# Side-chain recognition between a minibinder and a MarR family regulator

The target is a DNA-binding MarR family transcriptional regulator from Microbacterium.

Target sequence: MVTPVARDKELSKALFGSSHMHAVIVAISDIDSDDFSAPQIMELTGLAASSVHTLITRLLRAGLIAKSGGLPGERTILYRREETNALEALARLGVRVAT

Starting binder sequence: QAEIRAILRSLSEEEFEVVFPAYRRLFLAYVRYRNGGAGGEEEEEEDEDFDEEAFAAAFGYFIRRYEELLRRR

Predicted starting complex, target first:
């Protein structure tokens, strides 16, 4: 029996090599604010901090997101979308399986 | 593998043109990182189940689809 979550993990692994990359991209697209944080992504995905950090780093390296810069003294790193249309296109992968 | 081909064929040409550049950037950024482009002390993949071969195979399907679309123009 394949649940929607299990199917997404399989699809994400096939597309990106990582079982959770697609879920992180979807979570980023679902956050309404201009900026977002790793804790917000953790809350939306249920993933451990180390997993979220790894996947965010890959998105940073690709230039799809960037650090927004923090206020002095802020512990939480904020990110912004550099390529909103690209992120949305990636989030839509697998939602419409070919027929 | 068959699943990736199905996904790619379900995209319109317009949809593919938006998603392929983003996907390509993600793959190429990983390749640069893995090849030690900046020479960092960064660890190997921190994702315990990361499957580079699957990622590379999927990228190959994206490239093949791109070439097909070029031939139709």
């Amino acid at each position: 029996m394949v649940t929607p979550v299990a199917r997404d993990k399989e699809l994400s692994k096939a597309l990106f090599g990582s079982s959770h990359m697609h879920a992180v991209i979807v979570a980023i697209s679902d956050i309404d604010s201009d900026d977002f944080s790793a804790p917000q992504i953790m809350e939306l995905t249920g993933l451990a901090a180390s997993s979220v950090h790894t996947l965010i780093t890959r998105l940073l390296r690709a230039g799809l997101i960037a650090k927004s810069g923090g206020l002095p003294g802020e512990r939480t790193i904020l990110y912004r979308r550099e390529e909103t249309n690209a992120l949305e296109a990636l989030a839509r992968l697998g939602v419409r399986v070919a027929t | 593998q068959a699943e990736i081909r199905a996904i790619l064929r379900s995209l319109s040409e317009e949809e593919f043109e938006v998603v392929f550049p983003a996907y390509r950037r993600l793959f190429l950024a990983y390749v640069r990182y893995r090849n030690g482009g900046a020479g960092g002390e960064e660890e190997e993949e921190e994702d315990e189940d990361f499957d580079e071969e699957a990622f590379a195979a999927a990228f190959g399907y994206f490239i093949r689809r791109y070439e097909e679309l070029l031939r139709r123009r």

All structures and binding effects here are model predictions, and experiments might show otherwise.

## Trial 1: E3Q

In the binder's first helix, Glu3 forms a salt bridge with target Arg7. E3Q: a better binder by prediction, and the new parent.

Gln3 only grazes target Arg7, Glu10, Leu11 and Ala14. Elsewhere, binder Phe55 gains contact with target Leu15, and binder Glu45 makes a backbone hydrogen bond to target Thr54. Removing a negative charge near target Glu10 may outweigh the lost bridge, though the contacts do not establish this.

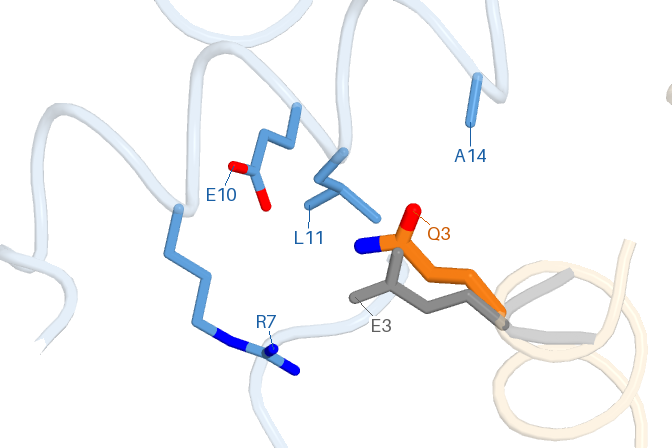
E3Q beside target Arg7, Glu10, Leu11 and Ala14, with the old side chain gray, the new one orange and target residues blue. These views use one predicted model apiece and draw its polar contacts as dashes; the discussion ignores those that don't recur across predictions.

## Trial 2: F55A

Phe55, in the binder's third helix, rests against target Leu15 and Phe16. The predicted binding verdict for F55A: worsened, so the parent stays.

Ala55 scarcely reaches either residue or the adjacent Gly17, and contacts along the binder's long loop rearrange. A methyl group probably cannot cover the nonpolar surface that the ring buried.

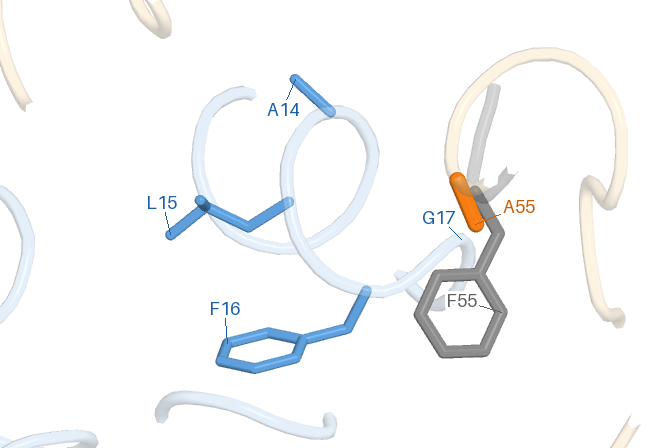
F55A with target Ala14, Leu15, Phe16 and Gly17.

## Trial 3: D47Q

Asp47 lies in the binder's loop and has no lasting contact with the target. Under D47Q, predicted affinity holds steady, and the edit is set aside.

Gln47 settles against target Thr54, while binder Glu45 loses its hydrogen bond to that residue. This acidic stretch is probably mobile, so exchanging one peripheral contact for another may count for little.

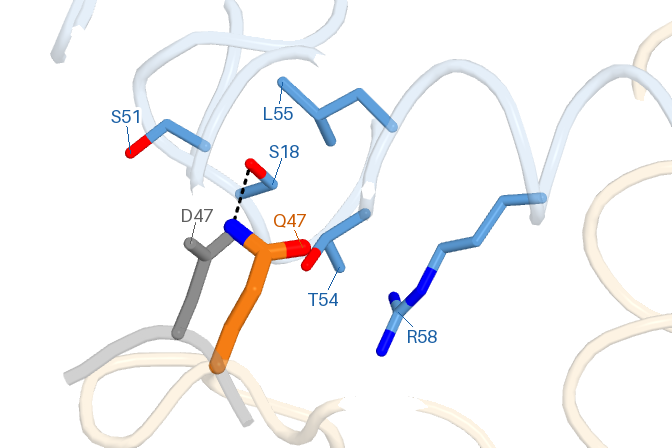
D47Q with target Ser18, Ser51, Thr54, Leu55 and Arg58.

## Trial 4: V19L

From the binder's second helix, Val19 contacts target Ala89, Leu90 and Leu93. With V19L in place, the binder is predicted to roughly match the parent, which is retained.

Leu19 keeps Ala89 and Leu93, but both it and binder Ala22 lose touch with target Leu90. The patch seems to accept either aliphatic side chain without rewarding the extra bulk.

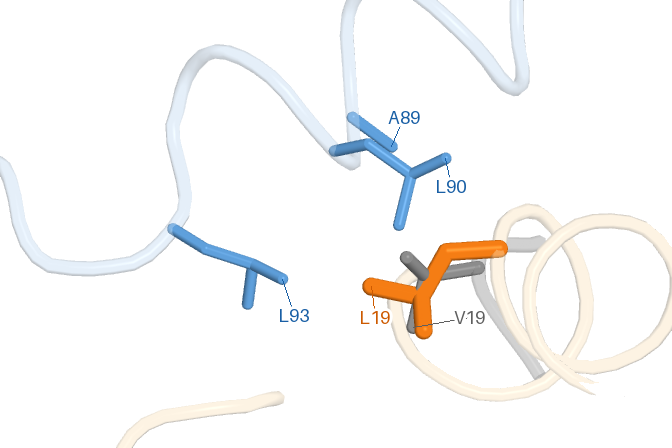
V19L with target Ala89, Leu90 and Leu93.

## Trial 5: F62Y

Phe62, in the binder's third helix, lies against target Leu15. F62Y: a much worse binder in the model, and the edit is dropped.

Tyr62 leaves Leu15 and only brushes target Leu93. Binder Ile4, Ile7 and Val19 lose contact with target Leu15, Gly94 and Leu90, respectively. The added hydroxyl likely fits poorly in these close, nonpolar surroundings and disturbs the neighboring helices. A new salt bridge from binder Asp47 to target Arg58 does not make up for it.

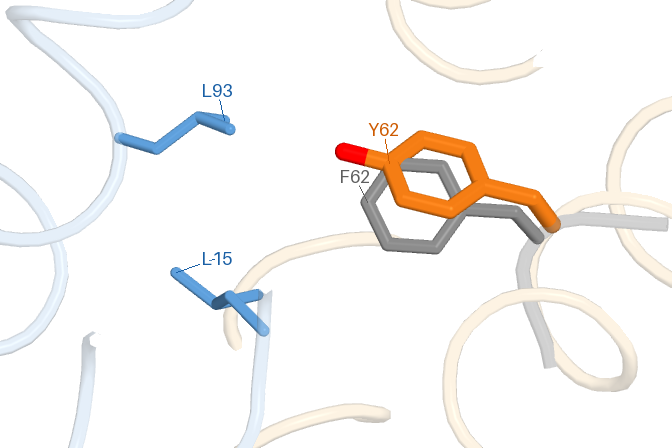
F62Y with target Leu15 and Leu93.

## Trial 6: F55Y

F55Y adds a hydroxyl to the binder ring that covers target Leu15 and Phe16. The computed binding verdict: steady, and the parent keeps Phe55.

Tyr55 preserves both contacts and extends to target Gly17. The ring seems to do the work, with room at its edge for a hydroxyl. The same substitution can thus have very different costs at two sites on one helix.

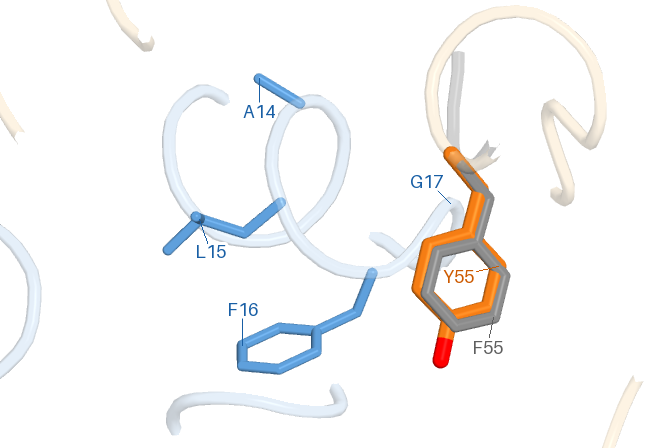
F55Y with target Ala14, Leu15, Phe16 and Gly17.

## Trial 7: A22P

Ala22, in the binder's second helix, sits against target Ala86 and Leu90. Under A22P, modelled affinity is about unchanged, and the parent stands.

Pro22 touches the same residues. Proline often disrupts helices because it lacks a backbone amide hydrogen, but here its compact, nonpolar ring appears to substitute adequately for alanine.

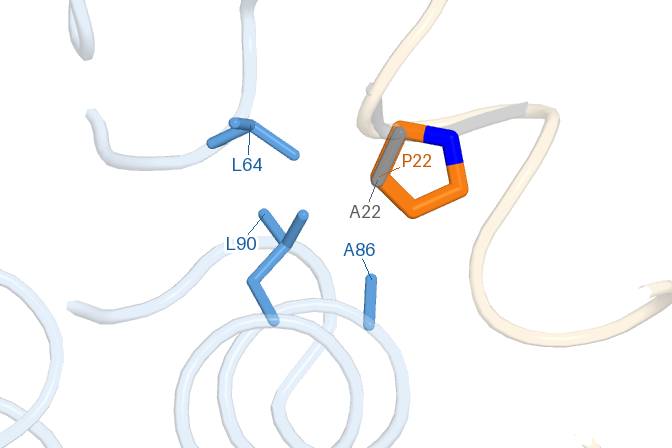
A22P with target Leu64, Ala86 and Leu90.

## Trial 8: D49S

The binder's loop residue Asp49 makes a backbone hydrogen bond with target Lys13. With D49S in place, the binder is expected to perform like the parent, so the edit is not adopted.

Ser49 retains the bond, although binder Phe50 slips off target Ser18. An interaction made through the backbone plausibly depends little on the carboxylate.

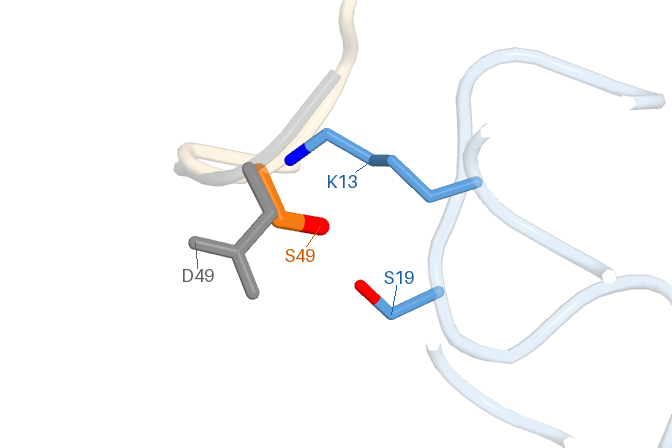
D49S with target Lys13 and Ser19.

## Trial 9: F50Q

Phe50, also in the binder's loop, lies across target Gly17, Ser18 and Arg58. F50Q: no appreciable change in predicted binding, and the parent is kept.

Gln50 stays against Gly17 and hydrogen-bonds to target Arg58 and the backbone of target Phe16. Binder Asp49 gains bonds to target Ser18 and Ser19. On this fairly polar surface, hydrogen bonds may compensate for the ring, or the position may simply contribute little.

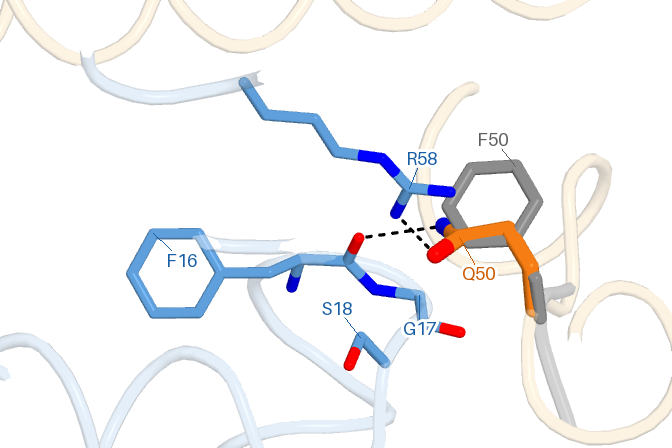
F50Q with target Phe16, Gly17, Ser18 and Arg58.

## Trial 10: I7N

Ile7, in the binder's first helix, nestles among target Leu11, Leu15, Leu93 and Gly94. The modelled binding verdict for I7N: worsened, leaving the parent in place.

Asn7 hydrogen-bonds to the backbone of Leu93 and touches that residue and Val97, but gives up Leu11, Leu15 and Gly94. Binder Val19 also loses target Leu93, and binder Phe62 loses target Leu15. The short amide apparently recovers too little to pay for the lost packing.

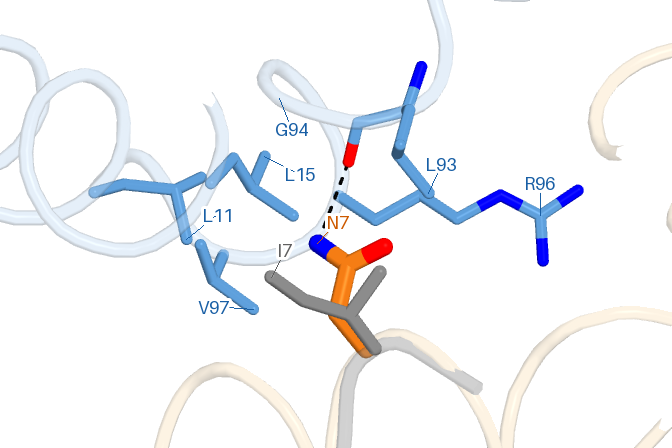
I7N with target Leu11, Leu15, Leu93, Gly94, Arg96 and Val97.

## Trial 11: I4E

One turn earlier in that helix, binder Ile4 covers target Ala14 and Leu15. Under I4E, predicted affinity goes down, and the edit is discarded.

Glu4 holds on to Ala14 alone, while binder Ile7 and Val19 part from target Gly94 and Leu90, respectively. A carboxylate is costly to strip of water and is probably a poor partner for this hydrophobic patch.

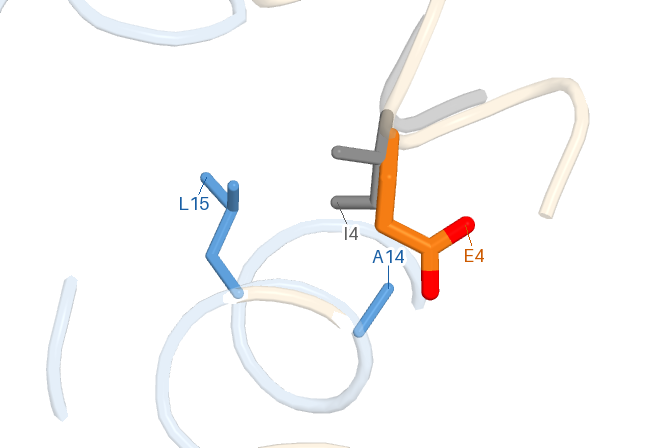
I4E with target Ala14 and Leu15.

## Trial 12: I7R

I7R replaces the binder isoleucine that contacts target Leu11, Leu15, Leu93 and Gly94. With it in place, the binder is predicted to outbind the parent, and this design becomes the new parent.

Binder Arg7 hydrogen-bonds to the backbone of target Arg92, Leu93 and Val95, and lies along Leu93 and Val97. Binder Asp49 also gains bonds to target Ser18 and Ser19. The target's last helix ends near Leu93, and such an ending exposes carbonyl oxygens. Arginine likely caps them, with a reach and a positive charge that asparagine lacks.

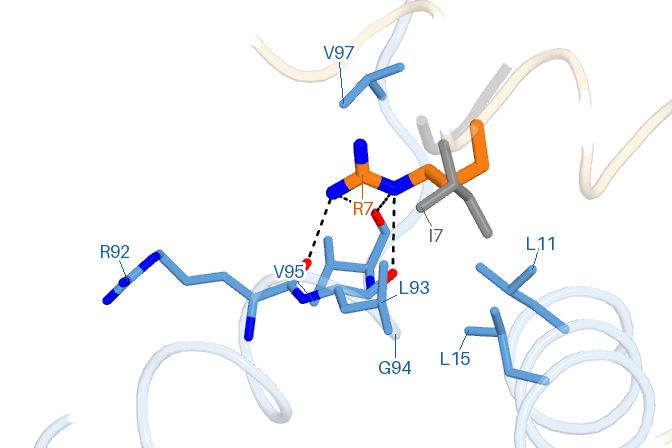
I7R with target Leu11, Leu15, Arg92, Leu93, Gly94, Val95 and Val97.

## Trial 13: V18I

Val18, in the binder's second helix, makes only glancing contact with target Ala89. V18I: a worse binder by prediction, so Val18 remains.

Ile18 just skims target Asn85 and Ala89, and binder Arg7 loses its bond to the backbone of target Val95. The larger side chain may nudge the helices out of position, but the local contacts offer no clear explanation.

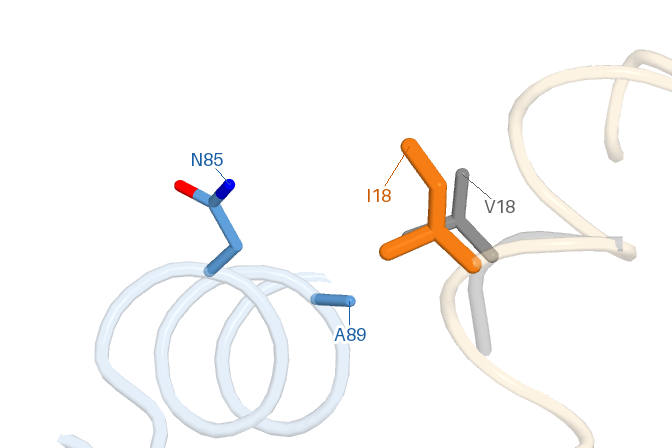
V18I with target Asn85 and Ala89.

## Trial 14: Y23H

Tyr23, in the binder's second helix, hydrogen-bonds to the backbone of target Leu15 and presses against Leu15, Phe16 and Leu90. The predicted binding verdict for Y23H: worsened, and the parent carries on.

His23 keeps the hydrogen bond and the Phe16 contact but no longer packs against either leucine. Binder Val19 also loses target Leu90, and binder Arg7 its bond to target Val95. The hydrogen bond alone seems insufficient, with tyrosine's larger, less polar ring needed to fill the space.

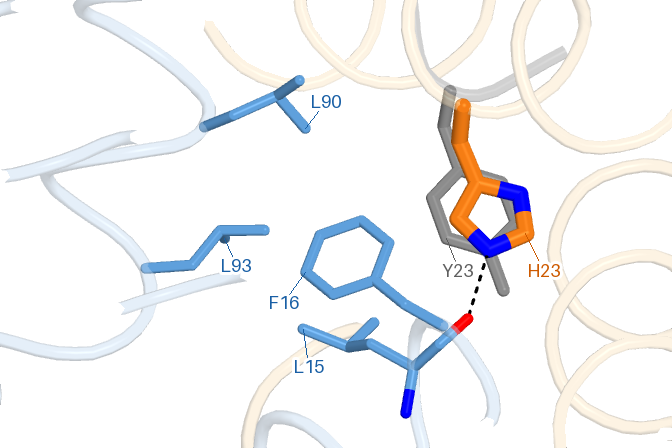
Y23H with target Leu15, Phe16, Leu90 and Leu93.

## Trial 15: F50L

In the current parent, loop residue Phe50 contacts target Gly17 and Arg58. Under F50L, computed affinity holds steady, and the edit is not carried forward.

Leu50 comes only lightly into contact with either. Since glutamine is also tolerated, close packing at this position seems to add little.

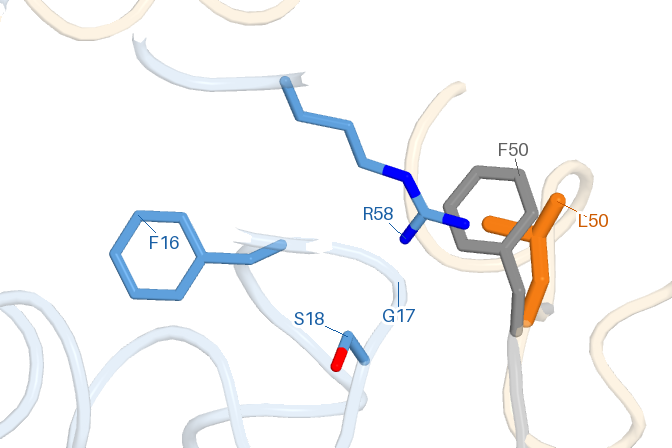
F50L with target Phe16, Gly17, Ser18 and Arg58.

## Trial 16: F55S

Binder Phe55 now packs against target Phe16. With F55S in place, the binder is predicted to fall far short of the parent, which is retained.

Ser55 makes only faint contact with target Ala14 through Gly17. Binder Ala58 loses target Leu15, and binder Asp49 its bond to target Ser18. Serine removes the ring, as alanine does, and also puts a polar group beside nonpolar surface, which may explain the larger loss.

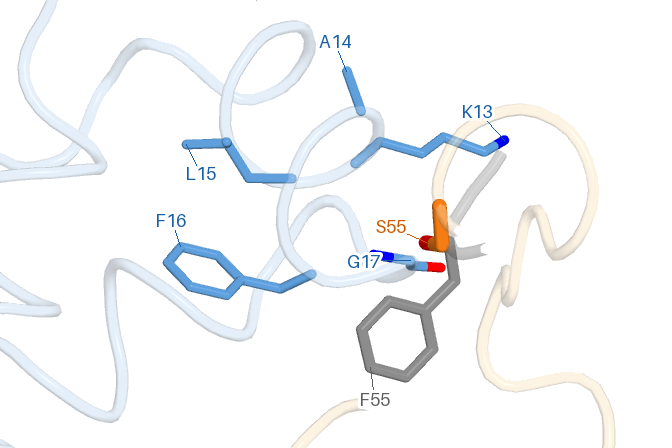
F55S with target Lys13, Ala14, Leu15, Phe16 and Gly17.

## The final design

The best design, E3Q+I7R, comes from trial 12. It is predicted to bind far better than the starting binder, with a confidently modelled interface in which binder Gln3 hydrogen-bonds to target Arg96.

Final binder sequence: QAQIRARLRSLSEEEFEVVFPAYRRLFLAYVRYRNGGAGGEEEEEEDEDFDEEAFAAAFGYFIRRYEELLRRR

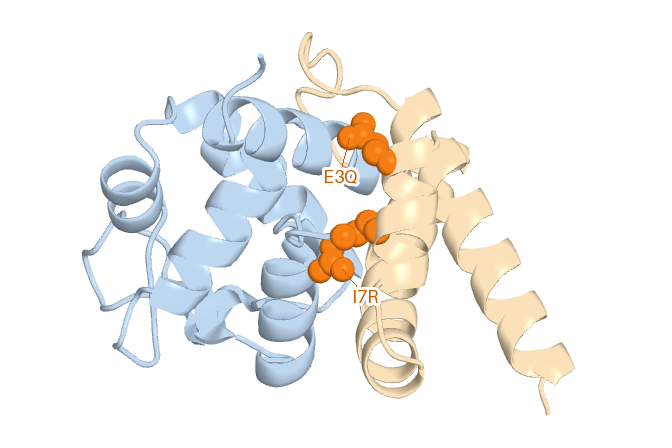
The final complex, with the target pale blue, the binder pale orange and side chains that differ from the start as orange spheres.

## What this target wants from a binder

The predictions favor close nonpolar coverage of target Leu15, Phe16, Leu90 and Leu93. On the binder, that means a hydrophobic residue such as isoleucine at position 4, tyrosine at 23, phenylalanine or tyrosine at 55, and phenylalanine at 62. Position 19 accepts valine or leucine, and position 22 alanine or proline.

At the rim, they favor arginine at binder position 7, able to reach the backbone at the end of the target's last helix, and glutamine over glutamate at position 3. Binder loop positions 47, 49 and 50 tolerate the substitutions tried but gain nothing from them.

The edits most clearly disfavored are a ring hydroxyl at binder position 62 and a small side chain at 55, especially serine. The predictions also argue against glutamate at 4, asparagine at 7, isoleucine at 18 and histidine at 23.